Designing a minibinder against a soft coral fibroblast growth factor

Our target is a fibroblast growth factor from the soft corals, Malacalcyonacea, possibly just one domain of the protein. The site is mostly loops, rich in lysine and arginine.

Target sequence: MSTPLPKSKRKRKPPSHRQNILKVHNFSHNALKLNTPTNSRKYVLWSRNGHVYLQANKNLTPGTNRTRGPRAMFVGEMMATGIVRLRNTATNRYLAINQRGRLLLQRKANDDCLFREGIGEQSFNTYASYKYYKTQKFDIFIAVKYGGDIKSPVSTGIGQKAIMFNTLRT

We begin with this helical minibinder of 81 residues: MDYYVRQLEIALRLAGFSEEEIERAKKVLDELRRKGIYDDNEIERIARKYFPGVDEDDIEKIGLALWQIQKLVAEAEAAQQ

On the binder's third helix, Asp40 hydrogen bonds to the backbone of target Lys161 and Ala162, Asn41 meets target Asn49, and Glu44 pairs with target Lys151. On its fourth helix, Glu56 and Glu60 pair with target Lys145, while Leu64 and Trp67 lie along the target loop from Ser155 to Gln160.

All the structures and outcomes here are computational predictions, not measured results. Each round changes residues in the parent, our best binder so far.

1. We change glutamate 60 to arginine and leucine 64 to isoleucine, and the design ranks far lower. In the parent, Glu60 forms a salt bridge with target Lys145 and hydrogen bonds to the backbone of target Ser152, while Leu64 rests against target Ser155. The variant cannot be placed reliably. Arginine among lysines plausibly brings repulsion, though isoleucine may contribute too.

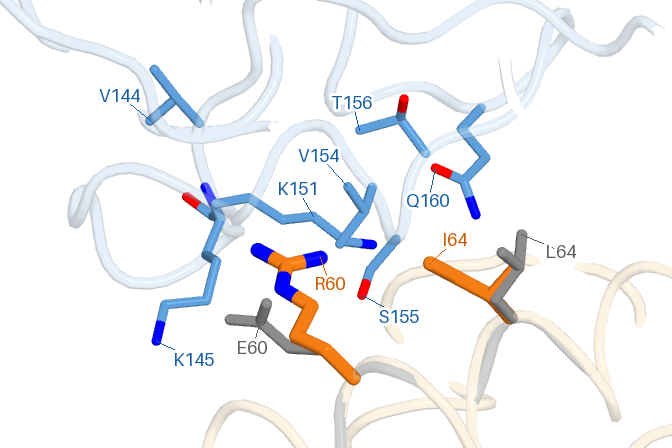
Glutamate 60 to arginine and leucine 64 to isoleucine, overlaid on the parent's pose, with old side chains gray, new ones orange, and target residues including Lys145 and Ser155 blue. These views use one predicted model apiece and draw its polar contacts as dashes; the text follows the consensus of the predictions, so the two can differ.

2. Next come glutamate 20 to alanine, aspartate 40 to glutamate and glutamate 44 to glutamine. The modelled interaction gets much weaker, with no dependable arrangement to inspect. Binder Glu20 only grazes the target, whereas Asp40 holds its backbone and Glu44 pairs with its Lys151. Glutamine cannot keep that salt bridge, which is one possible cause.

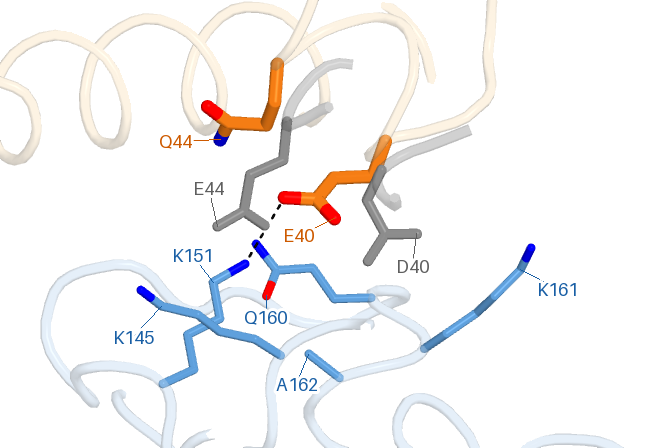
Aspartate 40 to glutamate and glutamate 44 to glutamine, beside target Lys151, Lys161 and Ala162.

3. With glutamate 20 to lysine and aspartate 40 to asparagine, the design ranks far lower, and its placement is uncertain. Asparagine resembles aspartate in shape but lacks the charge, which probably matters beside target Lys161. Binder Lys20 also adds positive charge against a basic target, so we cannot separate the two.

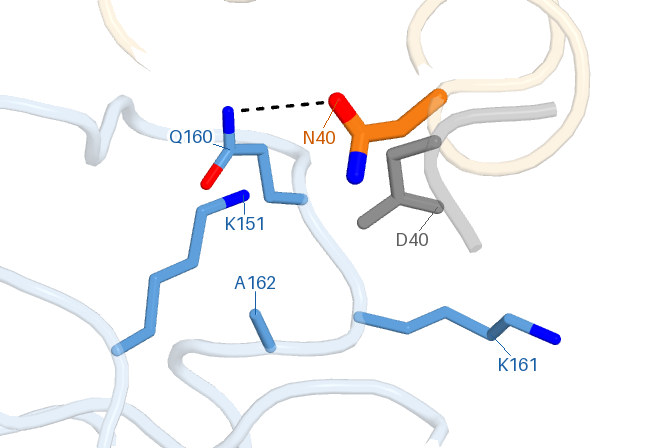
Aspartate 40 to asparagine, with target Gln160, Lys161 and Ala162.

4. Now we change aspartate 57 to glutamate and isoleucine 69 to valine, and the design ranks higher. Binder Asp57 only brushes the target, but the longer Glu57 hydrogen bonds to target Asn20 and sits against target Ser152. Binder position 69 makes no lasting contact either way, so extra reach is the likelier explanation. Both changes enter the parent.

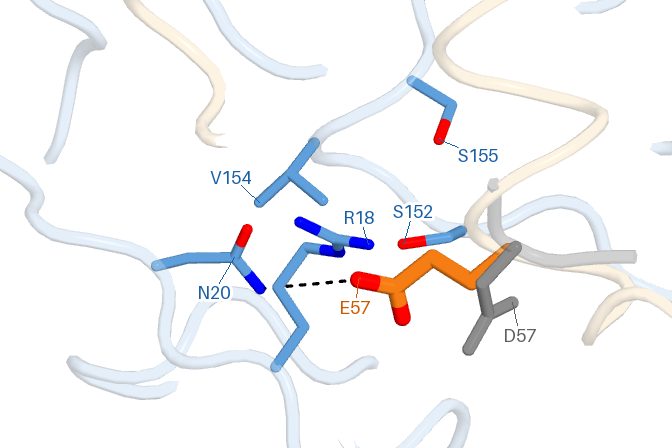
Aspartate 57 to glutamate, near target Arg18, Asn20 and Ser152.

5. Changing lysine 61 to alanine and leucine 64 to phenylalanine makes the modelled interaction stronger. Binder position 61 gives up a hydrogen bond to target Asn20. Phe64 keeps leucine's contacts with target Ser155 and Thr156 and adds target Lys134, while binder Glu57 gains a salt bridge to target Arg102. A broader side chain and less positive charge may both help, and we keep both changes.

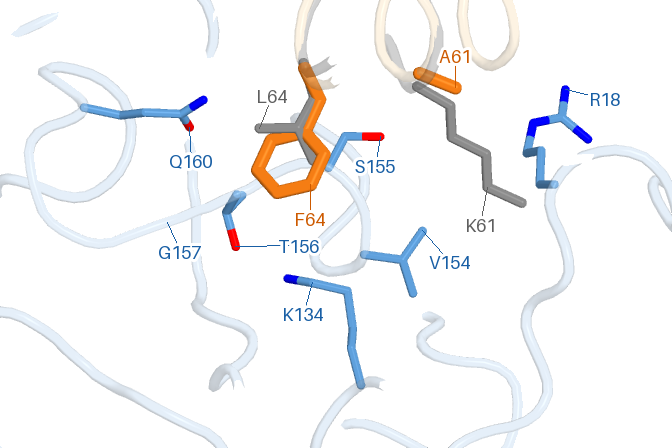
Lysine 61 to alanine and leucine 64 to phenylalanine, with target Lys134, Ser155 and Thr156.

6. Here we try tyrosine 4 to phenylalanine, alanine 15 to glutamine and isoleucine 46 to valine. The ranking is essentially unchanged. Binder positions 4 and 46 have no steady hold on the target, and Gln15, like alanine, merely skims target His17. A new salt bridge from binder Asp55 to target Lys13 brings no evident benefit, and the parent stays.

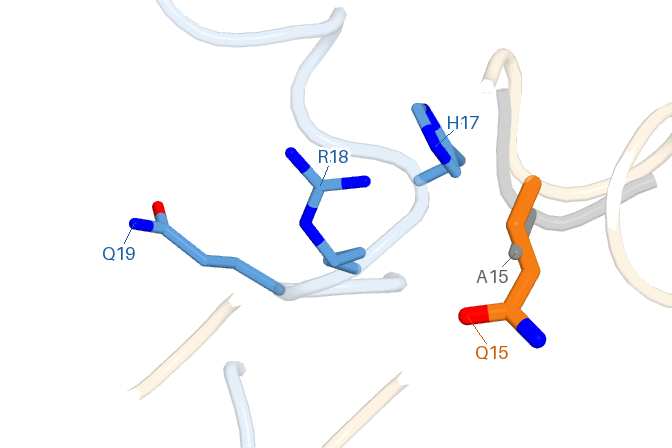
Alanine 15 to glutamine, beside target His17, Arg18 and Gln19.

7. Glutamate 21 to alanine, with aspartate 40 to glutamate, ranks about level with the parent and is not kept. Binder position 21 is off the interface. Although the binder shifts, Glu40 preserves the hydrogen bonds to the backbone of target Lys161 and Ala162. Either acid seems acceptable, which points suspicion in round 2 toward the loss of binder Glu44.

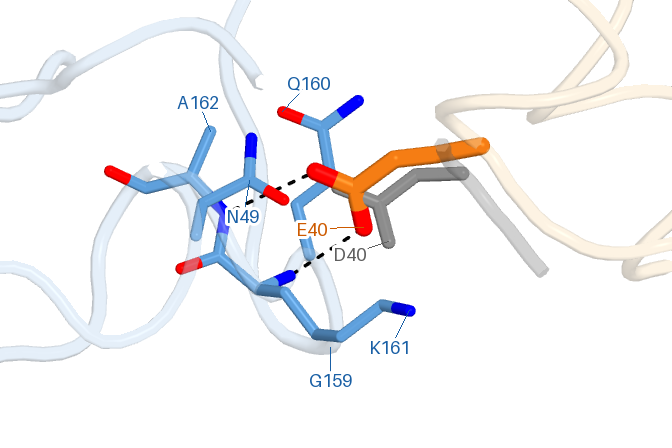
Aspartate 40 to glutamate, with target Gln160, Lys161 and Ala162.

8. When we change glutamate 21 to leucine and asparagine 41 to isoleucine, the modelled interaction gets far weaker. The parent's Asn41 hydrogen bonds to target Asn49 and leans on target Tyr146. Isoleucine's branched, nonpolar side chain cannot make that bond. This is the likelier culprit, since binder Glu21 has no steady contact, but no trustworthy complex emerges to confirm it.

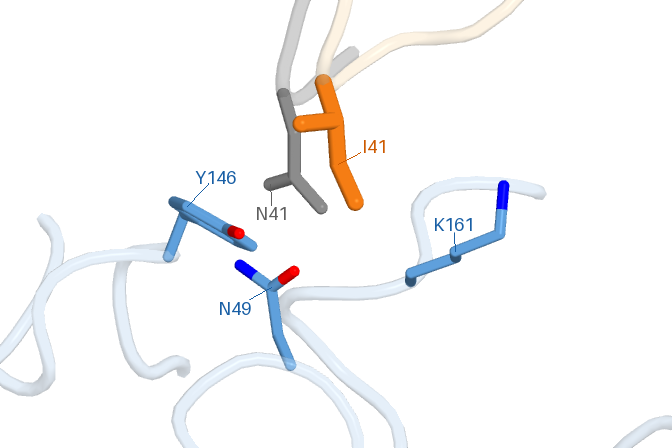
Asparagine 41 to isoleucine, near target Asn49 and Tyr146.

9. This round combines glutamate 60 to asparagine with phenylalanine 64 to tyrosine, and it ranks much lower. The variant finds no convincing position on the target. Shorter, neutral Asn60 cannot form the salt bridge to target Lys145, and tyrosine's hydroxyl may fit poorly where binder Phe64 meets target Ser155 and Thr156.

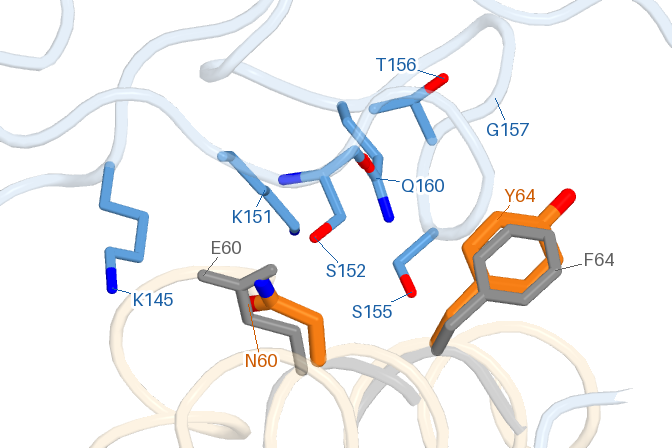
Glutamate 60 to asparagine and phenylalanine 64 to tyrosine, overlaid on the parent's pose near target Lys145, Ser152 and Ser155.

10. We take proline 52 to glutamate and glutamate 60 to alanine, and the design ranks far lower. Ala60 just brushes target Ser155, losing glutamate's contacts with target Lys145, Lys151 and Ser152. Binder position 52 stays off the interface, though removing proline could loosen its loop. Three replacements of binder Glu60 now accompany steep drops, suggesting that this acid matters, although none comes alone.

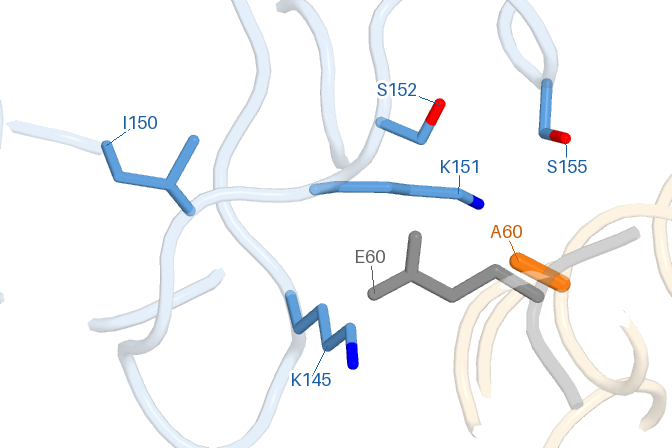
Glutamate 60 to alanine, with target Lys145, Lys151 and Ser152.

11. Alanine 15 to glutamine, aspartate 40 to glutamate and glutamine 68 to lysine arrive together, and the modelled interaction gets stronger. In the binder, Gln15 remains peripheral, Glu40 keeps the same backbone bonds, and position 68 still has no stable contact. Binder Phe64 trades target Lys134 for target Gly157 and Gln160. These contacts do not clearly explain the gain, and all three changes go forward together.

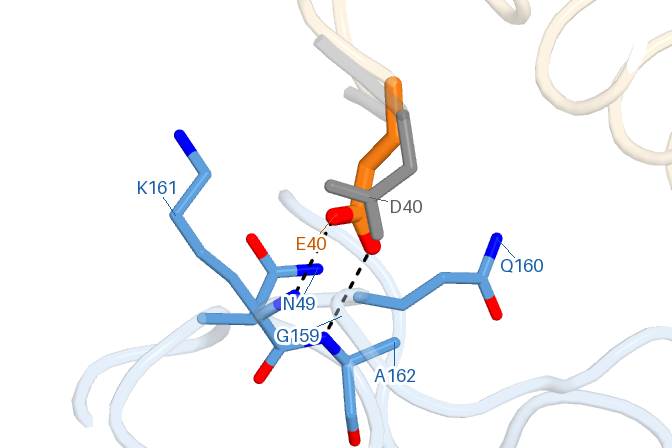
Aspartate 40 to glutamate, beside target Gly159, Gln160, Lys161 and Ala162.

12. With glutamate 57 to aspartate and aspartate 58 to tyrosine, the design ranks much lower. In the parent, Glu57 forms salt bridges with target Arg18 and Arg102, and Asp58 also pairs with that Arg18. Their replacements hardly reach the target. Shortening one acid and removing the other apparently releases this arginine patch.

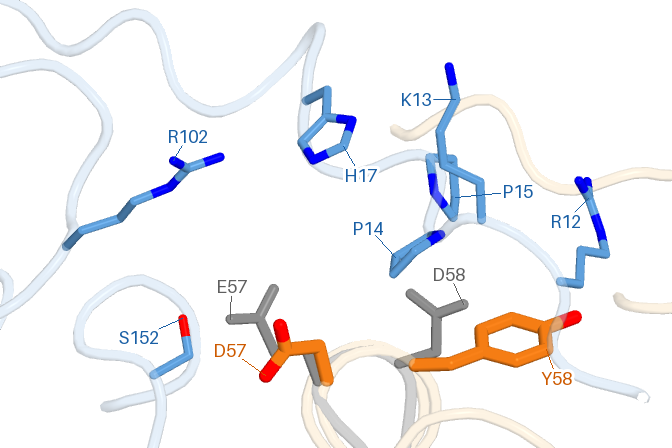
Glutamate 57 to aspartate and aspartate 58 to tyrosine, near target Pro14, Arg102 and Ser152.

13. We change aspartate 55 to glutamate and glutamate 56 to lysine. The modelled interaction becomes far weaker, and the binder's location is unresolved. The parent's Asp55 pairs with target Arg18, and its Glu56 with target Lys145. Reversing a charge beside that lysine seems more disruptive than lengthening an acid, though both could count.

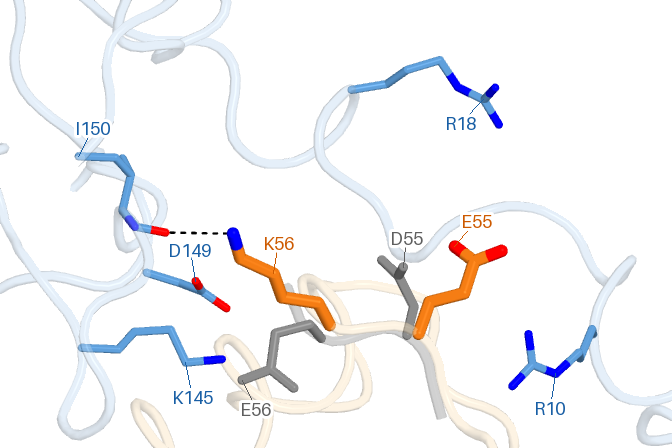
Aspartate 55 to glutamate and glutamate 56 to lysine, with target Arg18 and Lys145.

14. Leucine 14 to alanine and arginine 45 to methionine leave the ranking about where it is. Neither binder position engages the target consistently, before or after, which probably explains the indifference. We retain the parent.

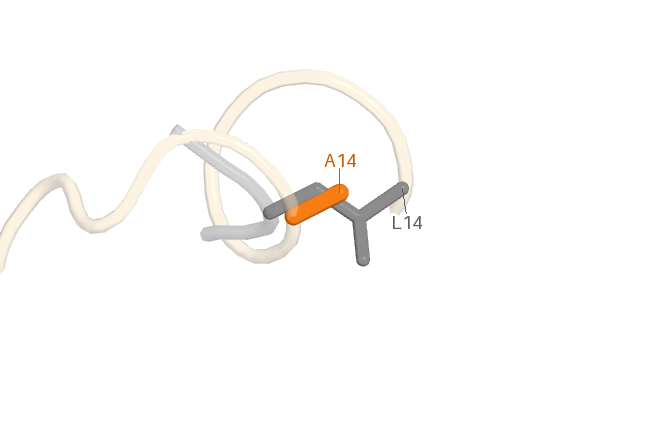
Leucine 14 to alanine, with no target residue near enough to show.

15. We change glutamate 56 to aspartate, phenylalanine 64 to tryptophan and tryptophan 67 to phenylalanine, and the design ranks far lower. The parent's Glu56 reaches target Lys145, and its Phe64 and Trp67 cover the target loop from Ser155 to Gln160. A shorter acid might fall short, and exchanging the rings might spoil their fit, but the variant's placement is too uncertain to tell.

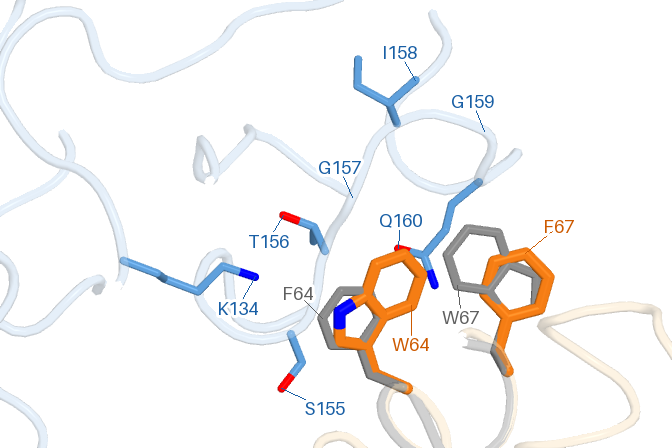
Phenylalanine 64 to tryptophan and tryptophan 67 to phenylalanine, overlaid on the parent's pose along target Ser155 to Gln160.

The best design comes from round 11 and ranks far higher than the start, with a confidently predicted interface. It carries Gln15, Glu40, Glu57, Ala61, Phe64, Lys68 and Val69.

Final sequence: MDYYVRQLEIALRLQGFSEEEIERAKKVLDELRRKGIYDENEIERIARKYFPGVDEEDIEAIGFALWKVQKLVAEAEAAQQ

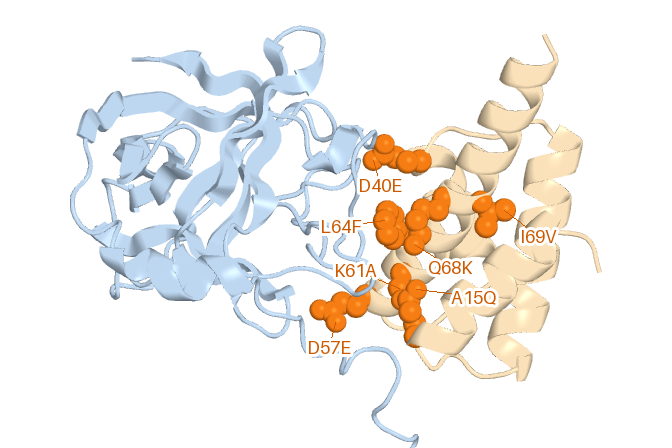
The final complex, with the target pale blue, the binder pale orange, and side chains that differ from the start as orange spheres.

So what does this target want? Above all, the predictions favor acids that reach its basic residues: binder Glu56 and Glu60 for target Lys145, binder Glu44 for target Lys151, and binder Asp39 for target Lys161. Binder Asp55, Glu57 and Asp58 gather around target Arg18, with the longer glutamate also reaching target Arg102. Binder position 40 takes either acid against the target backbone.

They also favor binder Asn41 as a polar partner for target Asn49, and binder Phe64 and Trp67 as flat surfaces along the loop from target Ser155 to Gln160. The binder's small Ala61 and its Lys71 hydrogen bond to that same loop. Because changes come in groups, individual roles remain inferences, but the predictions argue against neutralizing or reversing the interface acids, shortening Glu57, making position 41 nonpolar, or exchanging the two aromatic rings.